# Designing a nanobody against a ComGF family competence protein

The target was a ComGF family competence protein from Erysipelothrix sp. HDW6A.

Target sequence: MTSLLLLSNSLLKVMLNTQVPTISQEELFKVQLLQSLSRASNIMYEDNEISYNYNNDVFVIKQHKSRIIREPGYEILLEGVLSFTANTNFVRVCAKDGCFEIE

Starting nanobody, numbered sequentially along the chain: QVQLAESGGGLVQAGGSLRLSCAASGRNLRIYTMGWFRQAPGKERDFVAGINWRTGKTYYADSVKGRFTITRDNYKNTLYLQMDSLKPEDTAVYYCKGYLALPGDKRIRKVWGQGTLVTVSS

Predicted starting complex, target first:
């Protein structure tokens, strides 16, 4: 169990605003994704997009340009993205500095 | 079978207005969320506006806030986009997208319309 899953939304906002060097944008994205999916139902993977239900609403996490975003709306979850692959086995994000996966 | 059909595109002068419609066809559809996207020539498809169907909560791209208004009609299963104060930069093919379920189907389907062209002349 990763300790990042226990961070509150308020703490994440403080870390982003102060740019605390001990937590990367990659780790913040991982925490946000895992928190979103842990509260979700009907999680589906199609065309490298993740769709899920939360409180009877549908949300979609996908790549648009060099960003990972959440719909509806245009919430930017991660910048500097070259590729985003999402299926039932893993989520892989590649940026200029390398790739990481979430299983 | 579920289909989305856009209408209302056309040619308009800068500063003008257009209203787009997107009708969802299908009996007893469950609509979760719908939205408008646009694609200018040579560019990727961009988000314009979205709506949570149940609550009516709306979302807008920064570039259209204050000029575009997304609404829906639960009775007609129709999504609207009122576009005011149009600029040449708004020229694009506008697409409707919906997340819907057919009666008795647990799966949520992603459906795109065919697109409707909006041209804003200077």

Every structure and every effect on binding described here is a computational prediction, with nothing measured at the bench.

## The CDR3 loop

The first variant carried K106→R in the binder's CDR3. The starting design had no reliable placement on the target, so K106 had no known partners. Predicted binding was diminished. The variant could not be placed reliably either, leaving no contacts to explain the drop.

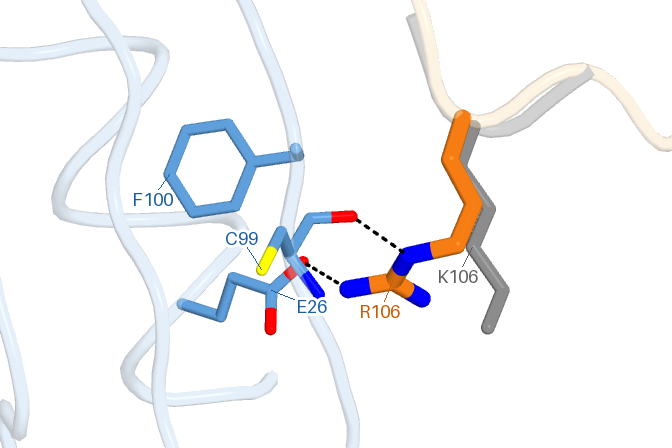
K106→R near target E26, C99 and F100, with the old binder laid onto the new pose, the old side chain in gray, the new one in orange and target residues in blue. Only one of the repeated predictions is pictured each time, with dashes for its possible hydrogen bonds; the discussion ignores those that don't recur across predictions.

Next came Y99→H and A101→T, at two more CDR3 positions without established contacts. With these replacements, modelled affinity held roughly steady. The binding position stayed uncertain, and the starting design remained the parent sequence.

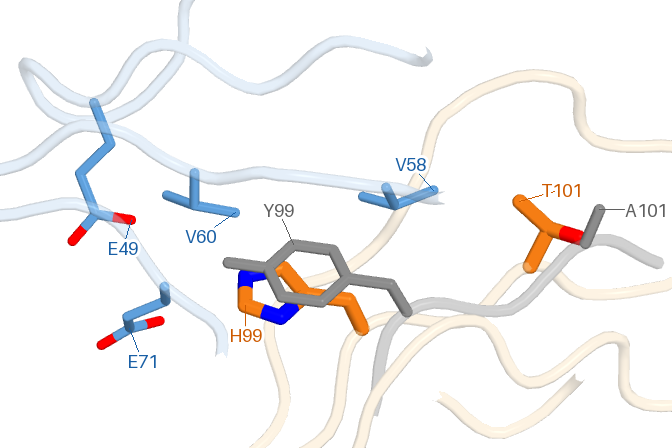
Y99→H and A101→T, with target E49, V58, V60 and E71.

## CDR2 and the other loops

In CDR2, N52→Q lengthened an amide side chain and T55→S removed a methyl group, again at positions with no known partners. Predicted affinity stood far above that of the parent sequence, and both replacements were carried forward.

A well-defined complex now appeared. Binder Q52 lay against target D57 and P72 and hydrogen-bonded to the backbone of target V58, while binder S55 hydrogen-bonded to D57. Glutamine's extra reach may have brought that backbone within range, and serine may have fitted more easily beside the aspartate, but their separate contributions are unknown.

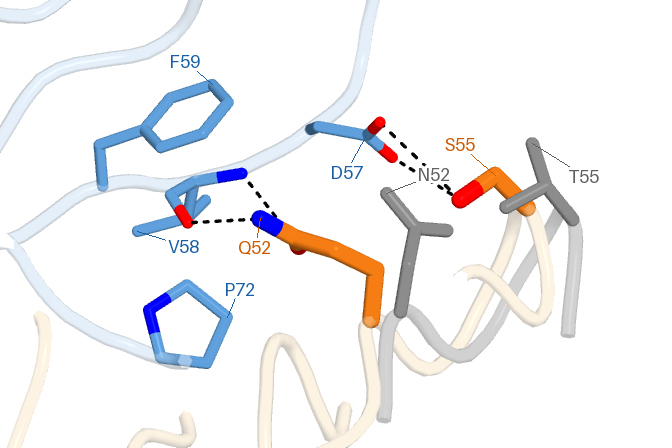
N52→Q and T55→S, with target D57, V58, F59 and P72.

The following variant combined Q52→R with R107→P. Binder Q52 had made the backbone hydrogen bond, and R107 in CDR3 had formed a salt bridge with target E46. Computed binding was sharply diminished. The complex lost its definition, and with two polar contacts disturbed at once, this variant alone could not show which mattered.

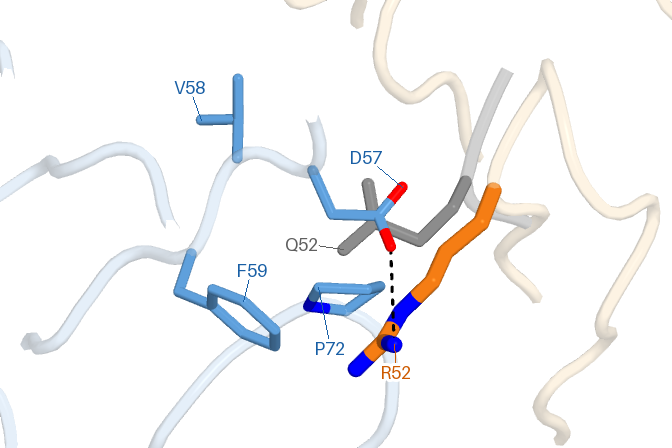
Q52→R, with target D57, V58, F59 and P72.

T33→I and Q52→L put hydrophobic side chains in place of two polar ones. Binder T33, in CDR1, had rested on target V58 and P72, the latter also touched by Q52. Expected affinity fell steeply, and no dependable pose remained. Leucine's side chain cannot hydrogen-bond, and isoleucine adds bulk, so either could have been responsible.

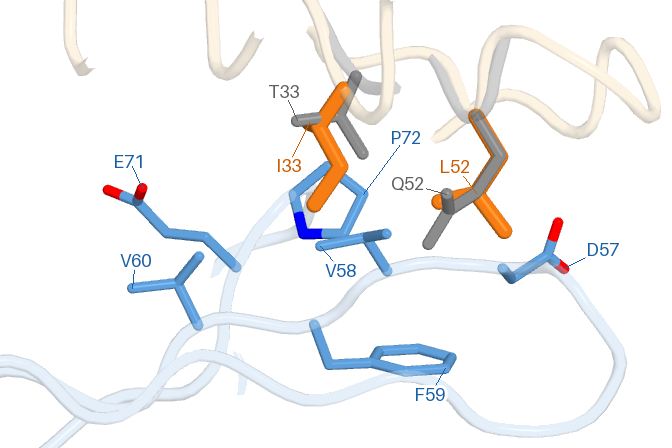
Q52→L and T33→I laid onto the earlier design's pose, with target D57, V58, F59, V60, E71 and P72.

R107→P was then tried alone, removing the arginine that paired with target E46. Modelled affinity stood about level with that of the parent sequence, which was retained. The proline settled against target M44. The salt bridge thus seemed dispensable, or at least exchangeable for a hydrophobic contact, which pointed to Q52→R as the likelier cause of the earlier collapse.

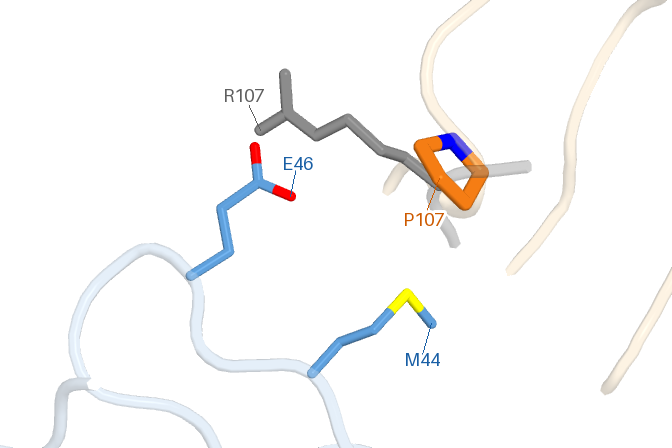
R107→P, with target M44 and E46.

Another variant paired S55→A with Y59→I. Binder S55 had hydrogen-bonded to target D57, and binder Y59 had covered target P72 and G73. Predicted binding was greatly weakened, and the nanobody's position became uncertain. Alanine lacks the hydroxyl, and isoleucine lacks the flat ring that suits a proline-glycine surface, so both losses could have counted.

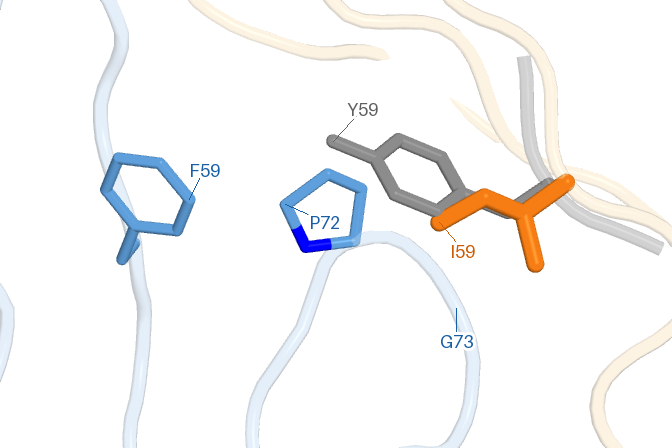
Y59→I, with target F59, P72 and G73.

S55→A appeared again with R107→K, altering the partners of target D57 and E46. Computed affinity fell a long way, and no clear pose emerged. Since position 107 had tolerated proline and lysine kept the charge, the missing serine hydroxyl was the stronger suspect, although neither replacement was tested alone.

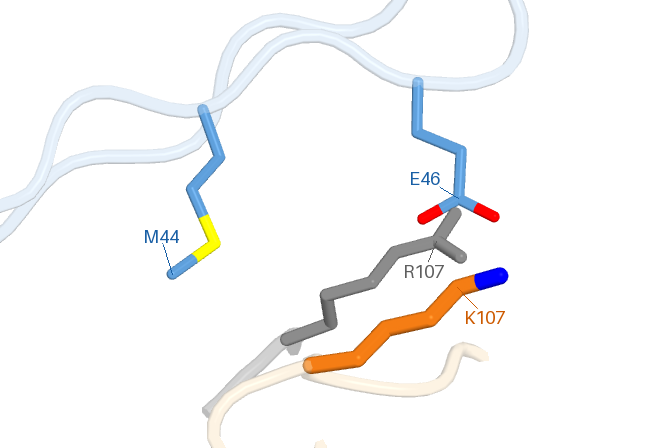
R107→K laid onto the earlier design's pose, with target M44 and E46.

## The surfaces around target V58 and P72

Y32→W enlarged a CDR1 aromatic residue that lay on target V58. Predicted affinity came out above that of the parent sequence, and W32 was kept. Tryptophan touched the same valine, perhaps covering it better with its broader ring. Elsewhere, binder E44 gained a salt bridge to target K65 and binder T33 lost contact with V58, so a small shift of the whole nanobody may also have contributed.

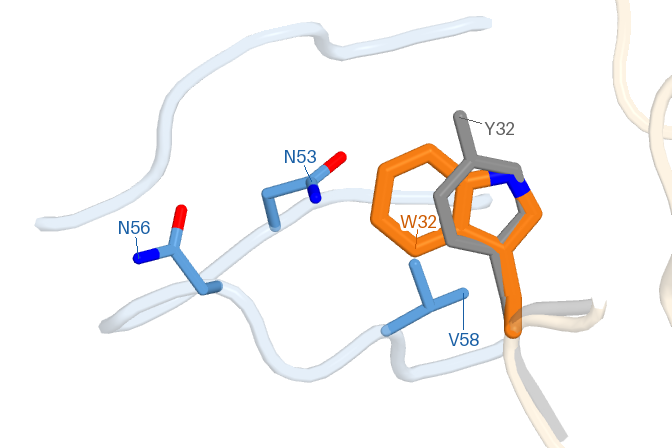
Y32→W, with target N53, N56 and V58.

Y59→N was combined with K97→T. Binder Y59 had lain over target P72 and G73, while binder K97 had formed a salt bridge with target E71, close to the like charge of target K62. Modelled binding was severely diminished, with no trustworthy pose left. Any relief from repulsion was apparently outweighed by losing the ring, the salt bridge or both.

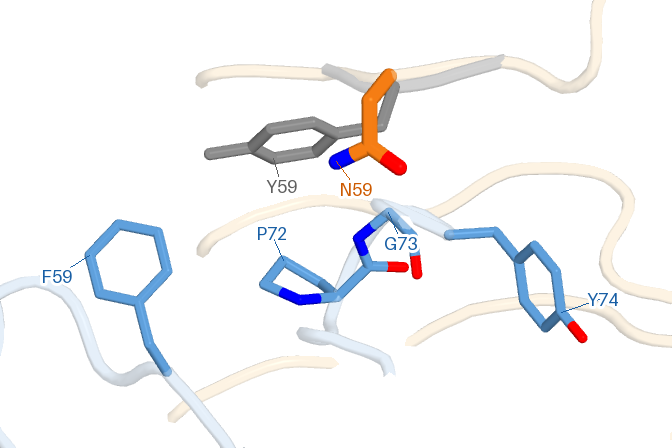
Y59→N laid onto the earlier design's pose, with target F59, P72, G73 and Y74.

I108→L moved the branch point of a CDR3 side chain that touched target M44 and V58. Expected affinity rose, and this variant became the parent sequence. Leucine only grazed target E46, S51, V58 and V60, so its own contacts did not readily explain the gain. The loops may have seated differently, since binder T33 regained target V58 while binder K57 lost a salt bridge to target D57.

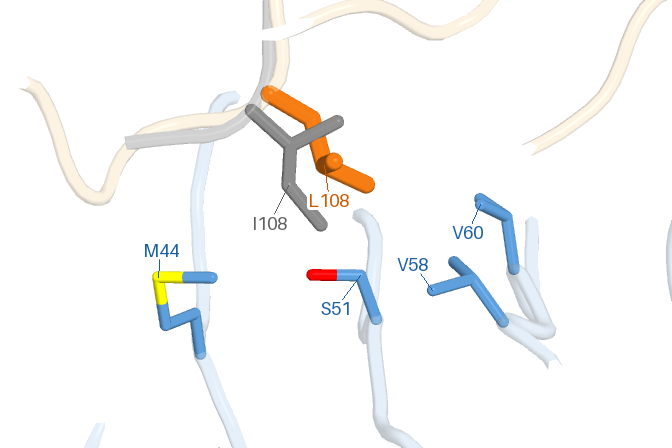
I108→L, with target M44, S51, V58 and V60.

Q52→R and S55→G together changed the binder's hydrogen-bonding partners for the target V58 backbone and D57. Predicted affinity dropped far below that of the parent sequence, and the complex could no longer be resolved. Arginine might seem a natural match for an aspartate, but this site appeared to need polar groups of particular size and reach. Glycine also removed the hydroxyl and may have loosened the loop.

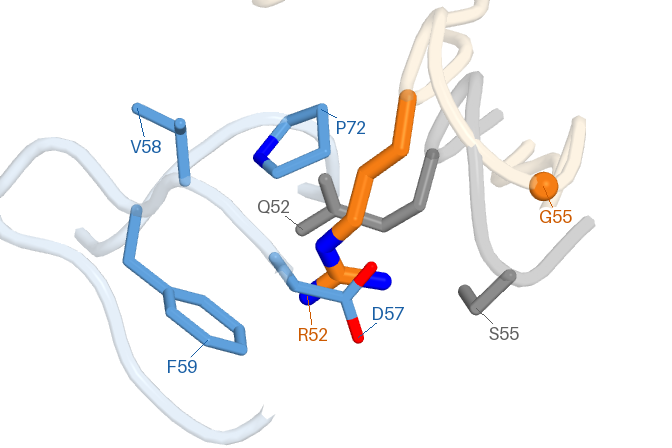
Q52→R and S55→G, with target D57, V58, F59 and P72.

## CDR3 and the target's strands

The next variant carried Y99→S and R107→Q. Binder Y99 had leaned on target V60 and E71 and hydrogen-bonded to E71, while R107 had paired with target E46. Computed binding was diminished. Serine made no lasting contact and glutamine merely brushed target M44 and E46, although binder F47 picked up target P72. Given the earlier tolerance at 107, losing the ring at 99 was the more plausible cause.

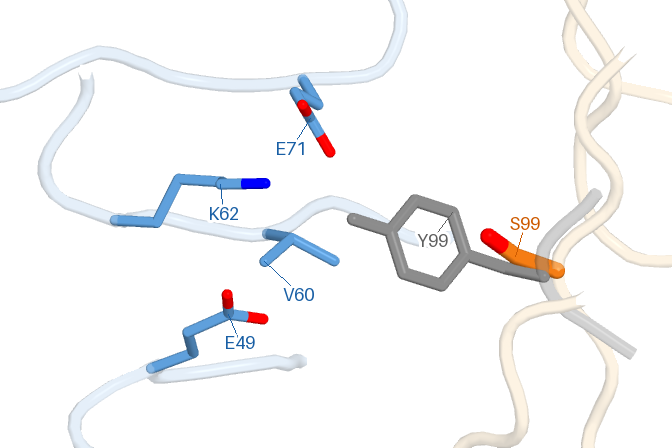
Y99→S, with target E49, V60, K62 and E71.

T33→A and Y99→F each trimmed a side chain. Binder T33 had touched target V58 and P72, and Y99 had contacted target V60 and E71, with its hydroxyl bonded to the latter. Modelled affinity rose, and both replacements joined the parent sequence.

Alanine kept only P72. Phenylalanine gave up the hydrogen bond but retained V60 and E71 and added P72. Binder W32 also reached target N53 and N56, and binder K110 no longer sat near the like charge of target K62. The smaller side chains may have let the surfaces close together, though neither can be credited alone.

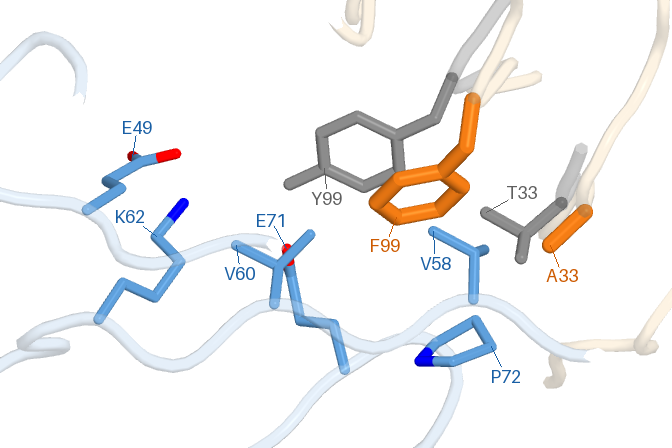
Y99→F and T33→A, with target E49, V58, V60, K62, E71 and P72.

F99→E was paired with R107→K. Binder F99 had spanned target V60, E71 and P72, whereas R107 by now only skimmed target M44 and E46. Predicted affinity stood well below that of the parent sequence, by a large margin, and the pose became unreliable. Glutamate probably suited this spot poorly, bringing a negative charge next to E71 and onto a partly hydrophobic surface. A contribution from the lysine could not be excluded.

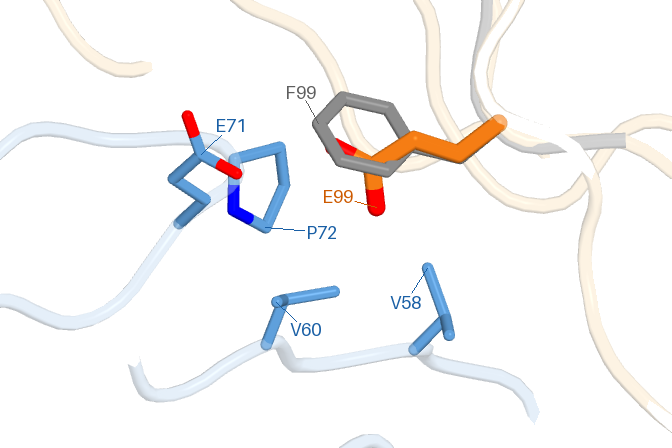
F99→E laid onto the earlier design's pose, with target V58, V60, E71 and P72.

L108→Y introduced a ring where the binder's leucine now rested on target S51 and V58. Expected binding was diminished. Tyrosine touched the same two residues, so the contacts offered no clear explanation, though its larger, stiffer side chain may have fitted less comfortably.

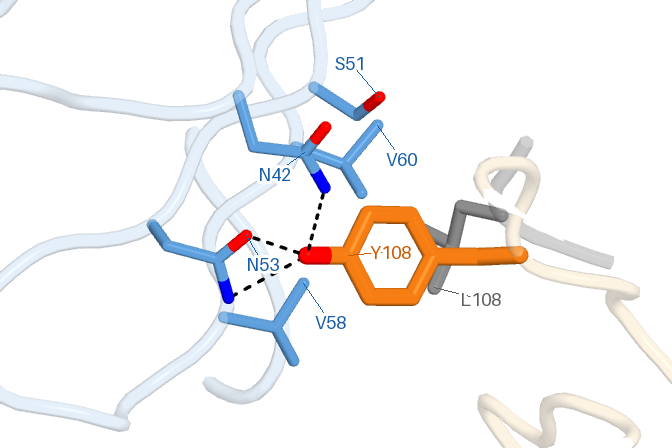
L108→Y, with target N42, S51, N53, V58 and V60.

## What this target wants from a binder

The best design carried Y32→W, T33→A, N52→Q, T55→S, Y99→F and I108→L. It had a well-defined modelled interface and far better predicted binding than the starting nanobody.

Final sequence: QVQLAESGGGLVQAGGSLRLSCAASGRNLRIWAMGWFRQAPGKERDFVAGIQWRSGKTYYADSVKGRFTITRDNYKNTLYLQMDSLKPEDTAVYYCKGFLALPGDKRLRKVWGQGTLVTVSS

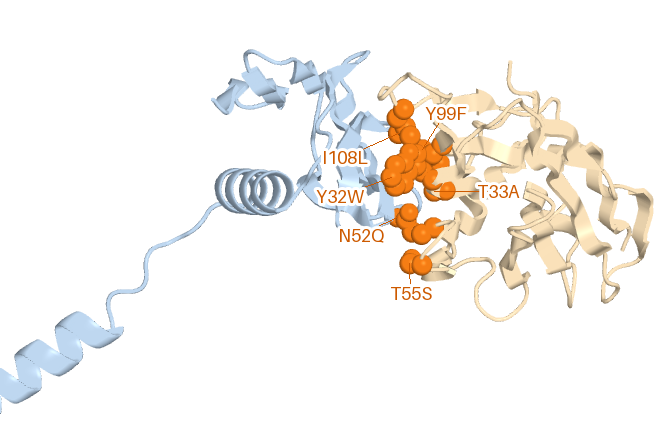
The final complex, with the target in pale blue, the binder in pale orange and side chains that differ from the start as orange spheres.

The predictions favor compact polar residues in CDR2, with binder Q52 bonding to the target V58 backbone and S55 to target D57. Every variant that replaced either lost its pose, although each also carried a second replacement.

Around that anchor, they favor aromatic rings: binder W32 over target N53, N56 and V58, Y59 over P72 and G73, and F99 across V60, E71 and P72. A small residue at binder position 33 and leucine at 108 completed the packing. Framework F47 lay on target G73 and Y74, and salt bridges joined binder D46, K97 and K110 to target K65, E71 and E49, respectively, though none was tested in isolation. The salt bridge from position 107 appeared optional.

The predictions argue against tyrosine at binder position 108. On the evidence of paired replacements, they also discourage arginine or leucine at 52, losing the hydroxyl at 55, removing the ring at 59, and serine or glutamate at 99.